# Reading an antibody interface, one mutant at a time

The target is a head-tail connector protein from Eubacteriales, or possibly one domain of it: MVMQDELEEIKNYLRIDFDDDDILLNTIILAGKEYIKNAIGYIDMGKPSFRVLLYTICADLYERRSYLIDKAIHTNKIIKSLILQLQLAGEEEC

The starting binder is an antibody Fv: VH: EVQLVESGGGLVQPGGSLRLSCAASGFNFSYYYIHWVRQAPGKGLEWVAGIYPRSGRAYYADSVKGRFTISADTSKNTAYLQMNSLRAEDTAVYYCARLSTDYYPSFDYWGQGTLVTVSS VL: DIQMTQSPSSLSASVGDRVTITCRASQDISKYLAWYQQKPGKAPKLLISWASSLQSGVPSRFSGSGSGTDFTLTISSLQPEDFATYYCQQSYTETFTFGQGTKVEIK

This is the structural model for those sequences.
Amino acid sequence: MVMQDELEEIKNYLRIDFDDDDILLNTIILAGKEYIKNAIGYIDMGKPSFRVLLYTICADLYERRSYLIDKAIHTNKIIKSLILQLQLAGEEEC
Amino acid sequence: EVQLVESGGGLVQPGGSLRLSCAASGFNFSYYYIHWVRQAPGKGLEWVAGIYPRSGRAYYADSVKGRFTISADTSKNTAYLQMNSLRAEDTAVYYCARLSTDYYPSFDYWGQGTLVTVSS
Amino acid sequence: DIQMTQSPSSLSASVGDRVTITCRASQDISKYLAWYQQKPGKAPKLLISWASSLQSGVPSRFSGSGSGTDFTLTISSLQPEDFATYYCQQSYTETFTFGQGTKVEIK
Repeated sequence: MVMQDELEEIKNYLRIDFDDDDILLNTIILAGKEYIKNAIGYIDMGKPSFRVLLYTICADLYERRSYLIDKAIHTNKIIKSLILQLQLAGEEEC
Repeated sequence: EVQLVESGGGLVQPGGSLRLSCAASGFNFSYYYIHWVRQAPGKGLEWVAGIYPRSGRAYYADSVKGRFTISADTSKNTAYLQMNSLRAEDTAVYYCARLSTDYYPSFDYWGQGTLVTVSS
Repeated sequence: DIQMTQSPSSLSASVGDRVTITCRASQDISKYLAWYQQKPGKAPKLLISWASSLQSGVPSRFSGSGSGTDFTLTISSLQPEDFATYYCQQSYTETFTFGQGTKVEIK
């Protein structure tokens, strides 16, 4: 399950003040993190770029009521740009 | 480099108090859960408490509820464990550990520990 | 609280042996299970998260498996540096719990 504080952080970002969609949000957060880890090789939520990336994925999927992350990435240029930037930053760390 | 450095351990009498510190560096302290895990001499690991520094939300093992308080100071990148009403069974090496923000959260970095001895 | 039970409590093995350690959760924890290695006088070291995901820098002779309640750590060919105590730990709830440990000793 997603940690309670992370769920609350994302709900605050999306301006959600109710609990009705918490199950959907948990699934979206986990799917987003899984995709990010597969695409970039790591996750560091302490970095603003990772936070913006995850939250942007979550916002798009939540708006669509969808788990289709590949579609979100394909249609959202901000998501594509952030993934590329983080992949390049990860190469520097290596 | 991610580092966690515990301090504040020592010898204390039963019923006494002690405050442990966990100084963090090399990562964004506010966005990581920080936990205390203890190990009595010759025994296994026991989770004690955890905190999310941004919210101050804290979690405790049943064995320490009401006696221990975990806190965090984000301006100093430091977590604290205030231990009150100490008992002999609280004698242990106390580690602080960081919970990863990965899809699969786990304790990815640990300090070297600080020894707390509770005896007469 | 979720109880984590490891088996065996200790074992003796020779270099080159295949070693298997099991961990059982008192309830379904999906794959929210990590394995740690601890040598005397040292802090624990994360080996495996998500039941089977090997941490960076951990030798490939270590592997994990399982889901639900039953989990296994396997060392395919034991090396001298692998003599240590191993702990499983559930991360399904925010009140994490550890197994009691398995000490792997030289035969």

The site on the target includes an acidic helical patch around D5 and E9, a helical stretch bearing L30, K33, E34 and K37, and the loop from I43 to G46, with R51 nearby. M1 and M3 offer hydrophobic side chains at the N-terminus. Antibody residues are tagged VH or VL and numbered sequentially along each chain; untagged residues are the target's.

All structures and binding effects here come from a computer model, not from measurement. Each mutant is compared with the parent, the best design so far.

## Mutant 1

The replacements are Y to E at VH position 33, Y to W at VL position 32 and F to V at VL position 96. VH Y33 hydrogen-bonds to target D5 and, like VL F96, packs against M3, while VL Y32 holds M1. How does changing three aromatic residues play out?

The mutant scores far below the parent. No reliable pose emerges, but placing a carboxylate beside D5 plausibly trades hydrogen bonds for repulsion.

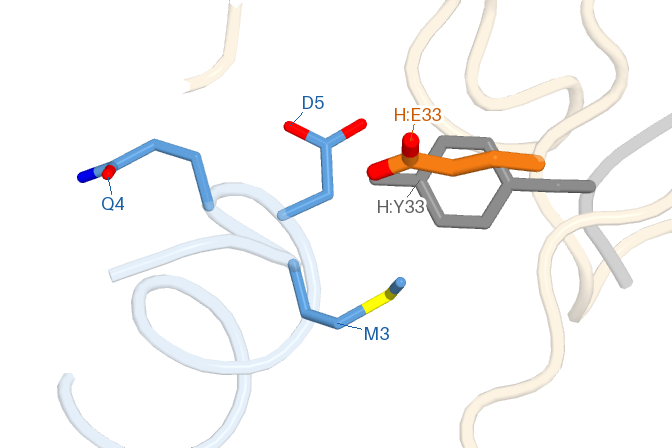
Y to E at VH position 33 near target M3, Q4 and D5, with the old side chain gray, the new one orange and the target blue. Here and below, any dashes link polar atoms that lie close in one sampled model; the text follows the consensus of the predictions, so the two can differ.

## Mutant 2

VH changes from T to H at position 101 and Y to I at 103, and VL from Y to I at 32. VH T101 bonds to target K33 and M45, VH Y103 lies against L30, K33 and E34, and VL Y32 holds M1. Which set suits the site?

Predicted affinity rises, and this mutant becomes the parent. VH H101 keeps both hydrogen bonds and adds packing on I43, while VH I103 exchanges L30 for K37. VL I32 only grazes M1. A closer fit between helix and loop may explain the gain, though no single replacement can claim it.

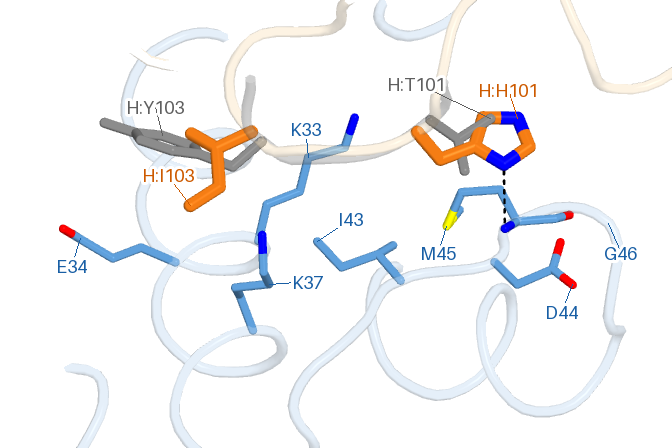
T to H at VH position 101 and Y to I at 103, near target K33, K37, I43 and M45.

## Mutant 3

Two VH residues revert, H to T at position 101 and I to Y at 103, giving up the residues that touch target I43 and K37. VL takes E to D at 94, where glutamate touches M3 and bonds to the Q4 backbone. What follows?

The calculation strongly disfavors the combination. VH T101 misses I43, VH Y103 touches only L30 and E34, and VL D94 has no stable contact. Aspartate keeps the charge but probably lacks the reach.

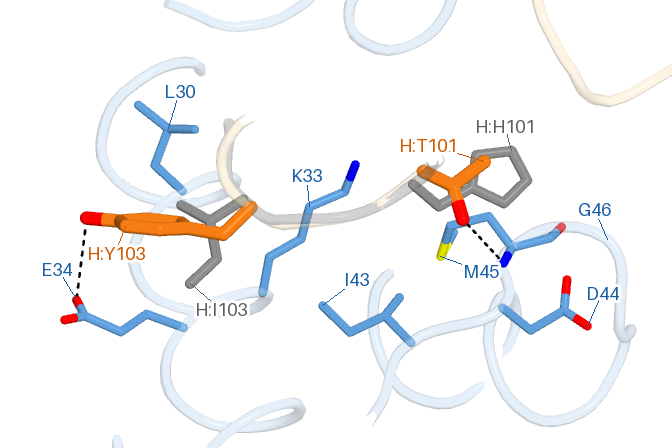
H to T at VH position 101 and I to Y at 103, near target L30, E34, I43 and M45.

## Mutant 4

VH receives N to T at position 28, Y to T at 32 and R to Y at 54. The original residues hydrogen-bond to the target's G46 backbone, hydrogen-bond to D44 and form a salt bridge with E9, respectively. Can hydroxyl groups do these jobs?

By the score, the result is far inferior. All three interactions vanish, although VH H101 picks up D44. The threonines seem poorly placed to bond, and tyrosine lacks the charge to pair with E9.

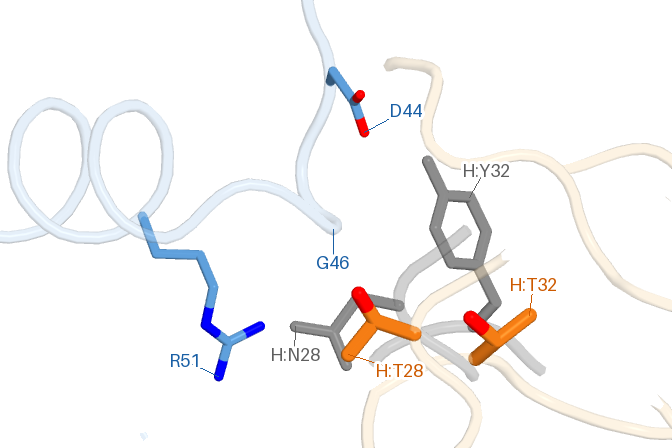
N to T at VH position 28 and Y to T at 32, near target D44, G46 and R51.

## Mutant 5

Here VH has Y to F at position 52, R to K at 54 and I to F at 103. In the parent, VH Y52 and VH R54 both bond to target E9, and VH I103 rests on K33, E34 and K37. How much do such conservative replacements matter?

Predicted affinity falls sharply, and the pose is uncertain. Phenylalanine lacks the hydroxyl that bonds to E9, and lysine may not reproduce arginine's geometry.

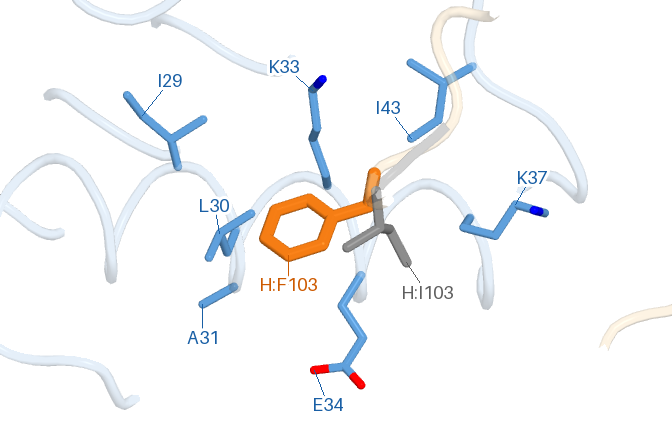
I to F at VH position 103, overlaid on the parent's pose near target K33, E34 and K37.

## Mutant 6

This mutant pairs Y to S at VH position 32, the partner of target D44, with H to T at VH 101 and I to Y at VH 103, which span the loop and helix. How do the reversions fare in this company?

They land, with the serine, far below the parent's score. VH Y103 preserves the helix contacts, but VH T101 keeps only its bond to K33 and VH S32 loses D44. A loosened hold on the loop is the likely cost.

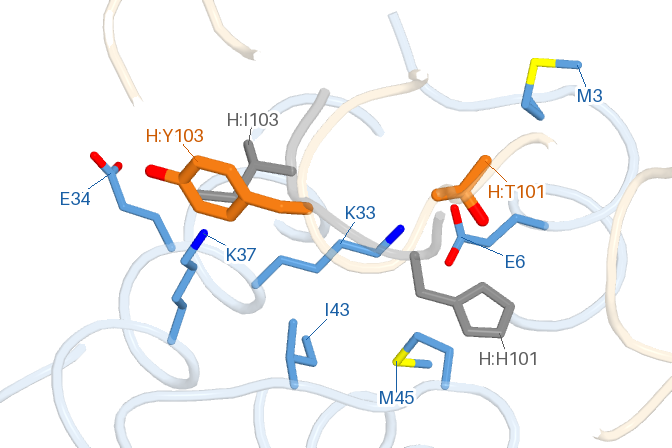
I to Y at VH position 103 and H to T at 101, near target K33, K37, I43 and M45.

## Mutant 7

VH takes Y to E at position 31, R to S at 57 and I to K at 103. VH Y31 packs on target M45, G46 and R51, VH R57 pairs with D5, and VH I103 covers K33, E34 and K37. What does redistributing charge do?

It is predicted to destabilize the complex greatly. With no dependable pose, the reasons are tentative: serine cannot form the D5 salt bridge, and the new lysine would face two target lysines.

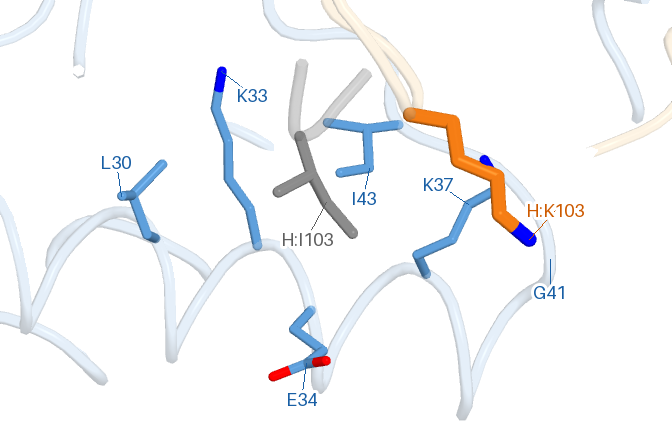
I to K at VH position 103, overlaid on the parent's pose near target K33, E34 and K37.

## Mutant 8

The replacements are Y to S at VH position 32, I to G at VL 32 and E to N at VL 94. The old residues bond to target D44, brush M1, and engage M3 and Q4, respectively. How do smaller side chains compare?

This mutant scores below the parent. VL N94 retains M3 but loses the Q4 bond, and the other two make no lasting contact. New packing elsewhere, including VL W50 on E34, may partly offset the lost hydrogen bonds.

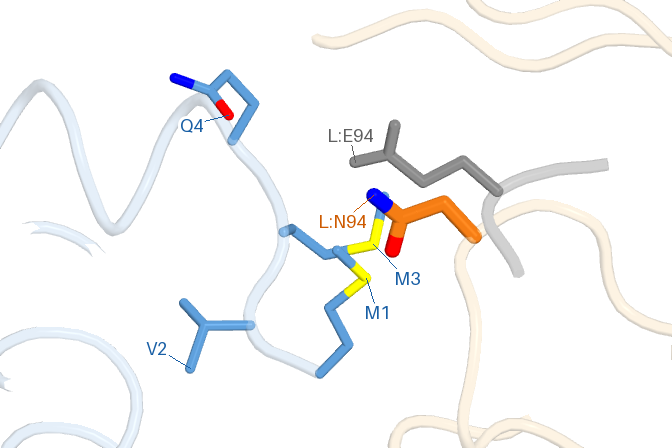
E to N at VL position 94, near target M1 through Q4.

## Mutant 9

VH gains Y to R at both positions 52 and 59, where the tyrosines hydrogen-bond to target E9 and D5, respectively. VL has Y to S at 92, which skims M1. How does the acidic patch respond to more arginine?

The mutant is heavily disfavored by the calculation. VH R52 does form a salt bridge with E9, but VH R59 finds no partner and VH Y33 loses its bond to the D5 backbone. Crowding arginines together may disturb the existing network.

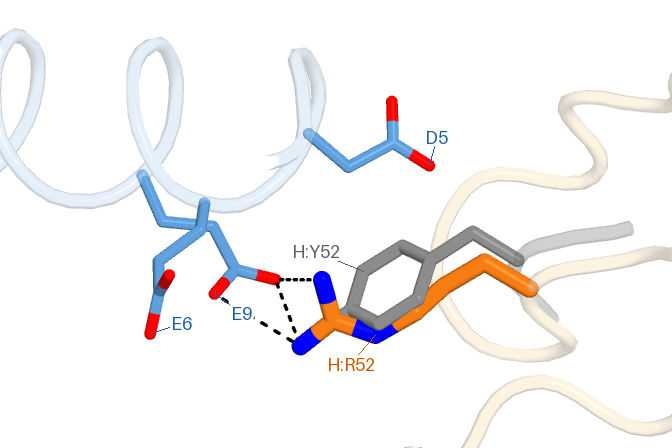
Y to R at VH position 52, near target D5, E6 and E9.

## Mutant 10

Next come N to L at VH position 28, Y to W at VH 31 and F to I at VL 96. Both VH residues touch target G46, VH Y31 also meets M45 and R51, and VL F96 lightly touches M3. What do these hydrophobic replacements bring?

They bring a steep fall in predicted affinity. VH L28 shifts to P48, VH W31 keeps only R51, and VL I96 leaves M3. Leucine's side chain cannot hydrogen-bond to G46, and tryptophan may fit the loop poorly.

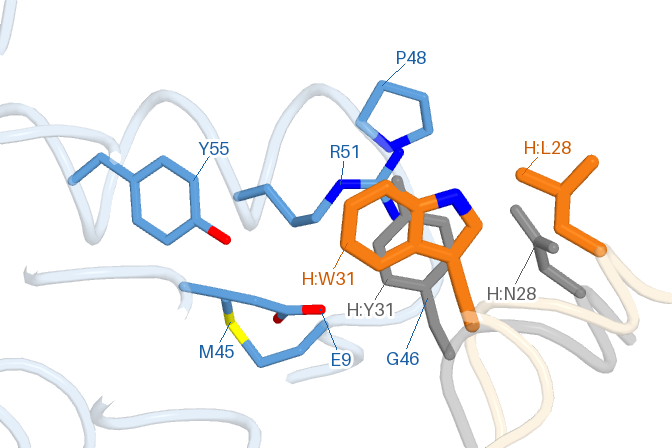
Y to W at VH position 31 and N to L at 28, near target G46, P48 and R51.

## Mutant 11

VH combines Y to E at position 31, Y to R at 52 and I to K at 103. These positions pack on the target's loop, acidic patch and K33 helix, respectively. Can charges stand in for packing?

The score puts this mutant far beneath the parent, and its pose is unresolved. Each new charge has a potential partner nearby, but that may not repay the cost of taking it out of water.

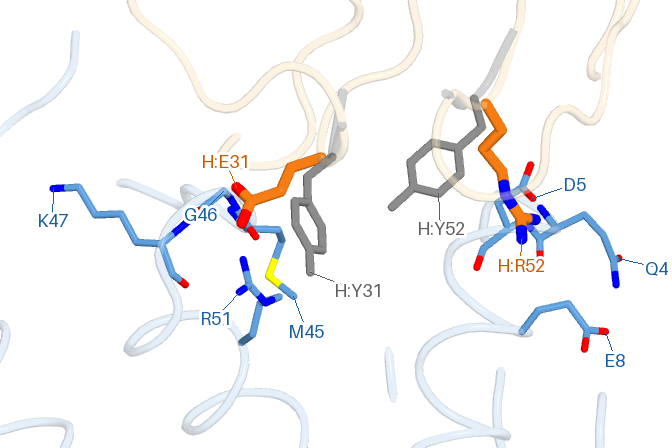
Y to R at VH position 52 and Y to E at 31, overlaid on the parent's pose near target D5, G46 and R51.

## Mutant 12

The replacements are N to S at VH position 28, H to W at VH 101 and E to Y at VL 94. The old residues bond to target G46, to K33 and M45, and to Q4, respectively. How do two larger rings and a serine fit?

The mutant is far inferior by the score. VH S28 preserves the G46 bond, and VL Y94 bonds to V2 instead of Q4. VH W101 packs on E6 and M45 but loses I43 and both hydrogen bonds, suggesting it is too bulky.

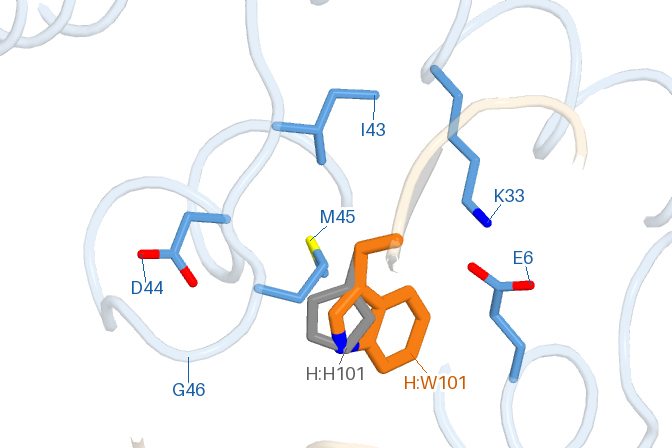
H to W at VH position 101, near target E6, K33, I43 and M45.

## Mutant 13

VH carries R to Y at position 54, H to E at 101 and F to S at 107. VH R54 pairs with target E9, VH H101 nestles against I43 and M45, and VH F107 has no regular target contact. Which way does the prediction move?

Predicted affinity drops a long way, with no trustworthy pose. Besides the missing E9 charge partner, glutamate may sit badly near D44, and serine could weaken the support under CDR-H3.

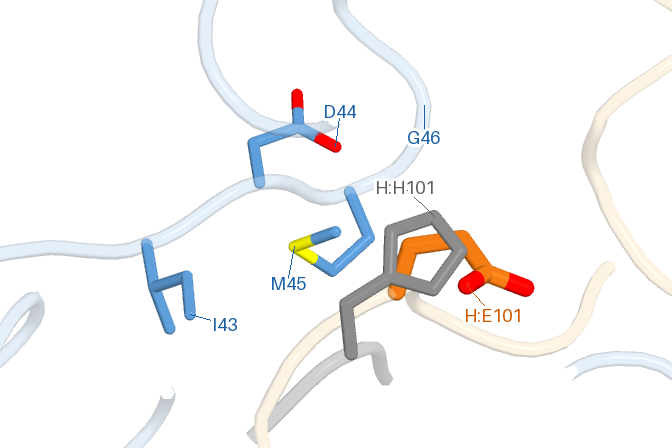
H to E at VH position 101, near the target loop from I43 to G46.

## Mutant 14

This set is Y to R at VH position 31, S to V at VH 55 and E to S at VL 94. VH Y31 packs on the target's loop and R51, VH S55 bonds to D5, and VL E94 bonds to Q4. What is the net effect?

A large destabilization of the complex is predicted. The pose is unclear, but arginine could repel R51, and valine has no hydroxyl for D5.

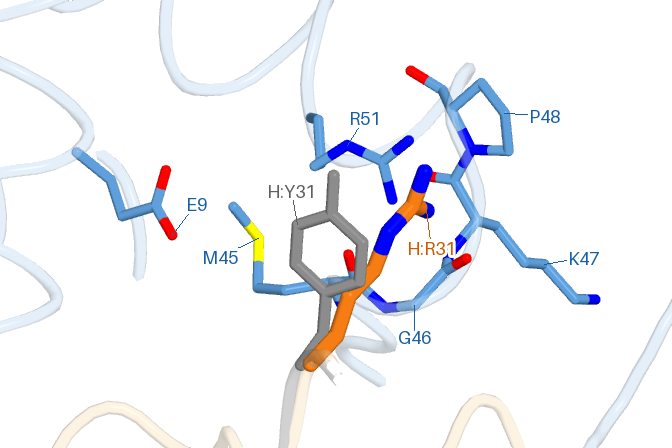
Y to R at VH position 31, overlaid on the parent's pose near target M45, G46 and R51.

## Mutant 15

VH has N to T at position 28, H to E at 101 and I to Y at 103. The parent's residues contact target G46, I43 and M45, and the K33 helix, respectively. How do these replacements behave together?

Together they score far lower and yield no convincing pose. Disruption at both ends of the target loop is a possible cause.

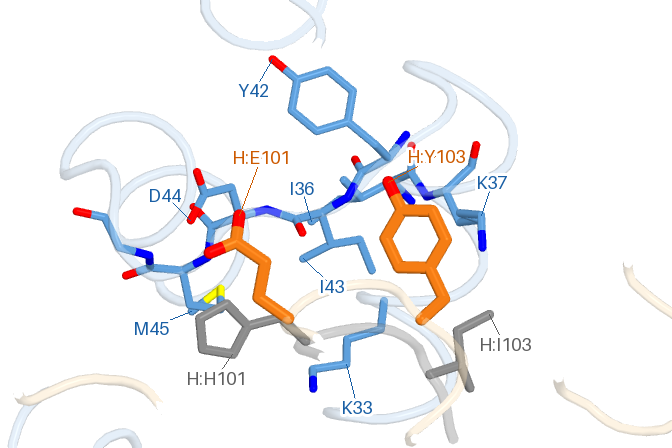
I to Y at VH position 103 and H to E at 101, overlaid on the parent's pose near target K33, K37, I43 and M45.

## Mutant 16

With VH H101 retained, the replacements are R to Y at VH position 54, I to Y at VH 103 and E to D at VL 94. The old residues engage target E9, the K33 helix, and M3 and Q4. Where does this combination rank?

The calculation disfavors it by a wide margin and settles on no firm pose. The E9 and Q4 interactions may both be lost, so VH Y103 cannot be judged separately.

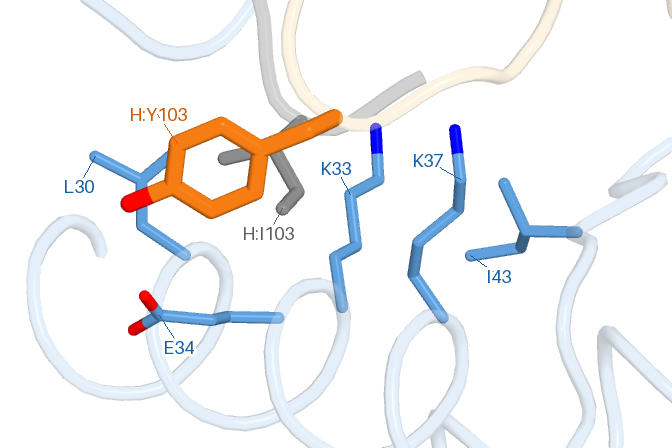
I to Y at VH position 103, near target L30, K33, E34 and K37.

## Mutant 17

VH takes Y to M at position 59 and Y to L at 104, and VL takes I to T at 32. VH Y59 hydrogen-bonds to target D5, VH Y104 packs on L30, and VL I32 brushes M1. What happens when these three change?

The mutant is superior by the score and becomes the parent. None of the new residues steadily touches the target, so their contacts do not explain the gain. However, VH L99 and VH P105 now pack on M3, and VL E94 on M1, hinting that the N-terminus settles more snugly.

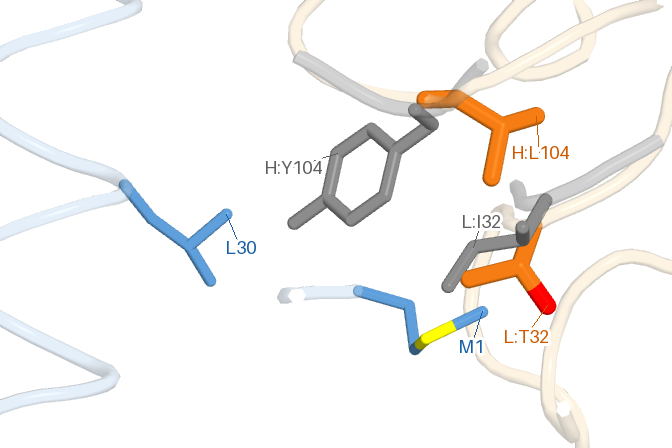
Y to L at VH position 104 and I to T at VL position 32, near target L30 and M1.

## Mutant 18

The replacements are H to L at VH position 101, I to F at VH 103 and F to V at VL 96. The old residues pack on target I43 and M45, on K33, E34 and K37, and on M3, respectively. Do other nonpolar shapes serve?

Predicted affinity falls far below the new parent's. VH L101 keeps only the K33 bond, VH F103 misses K37, and VL V96 loses M3. VL E94 also ends up near the like-charged D5. Shape appears to matter more than hydrophobicity alone.

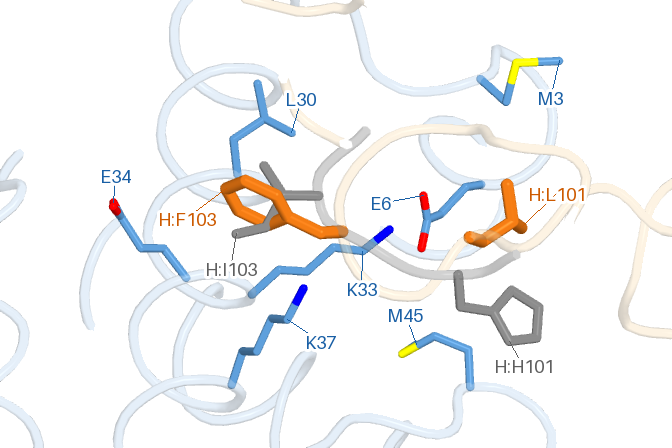
I to F at VH position 103 and H to L at 101, near target K33, E34, K37 and M45.

## What the predictions favor

The best design overall is mutant 17, which scores far above the start and has a confidently predicted interface: VH: EVQLVESGGGLVQPGGSLRLSCAASGFNFSYYYIHWVRQAPGKGLEWVAGIYPRSGRAMYADSVKGRFTISADTSKNTAYLQMNSLRAEDTAVYYCARLSHDILPSFDYWGQGTLVTVSS VL: DIQMTQSPSSLSASVGDRVTITCRASQDISKTLAWYQQKPGKAPKLLISWASSLQSGVPSRFSGSGSGTDFTLTISSLQPEDFATYYCQQSYTETFTFGQGTKVEIK

It carries VH M59, H101, I103 and L104, together with VL T32.

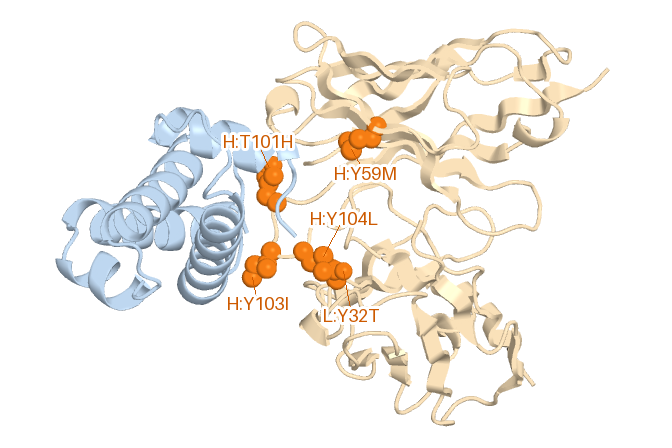
The final complex, with the target pale blue, the binder pale orange and side chains that differ from the start as orange spheres.

Replacements always come in threes, so individual preferences remain inferences. At target D5 and E9, the predictions favor a network of hydroxyls and arginines: VH Y33, Y52, R54, S55 and R57. The target loop suits a hydrogen-bond donor at VH 28, tyrosines at VH 31 and 32, and histidine's compact polar ring at VH 101.

Along the K33 helix, the favored pairing is branched VH I103 for packing and acidic VH D102 for the salt bridge with K37. Target M3 is best surrounded by nonpolar surface from VH Y33, L99 and P105 and VL F96, with VL E94 long enough to reach the Q4 backbone.

The predictions argue against acids beside D5 or D44, new charges at packing positions, tryptophan against the loop, and shortening the side chains that reach D44 and Q4. VH 59, VH 104 and VL 32 appear to need no direct target contact.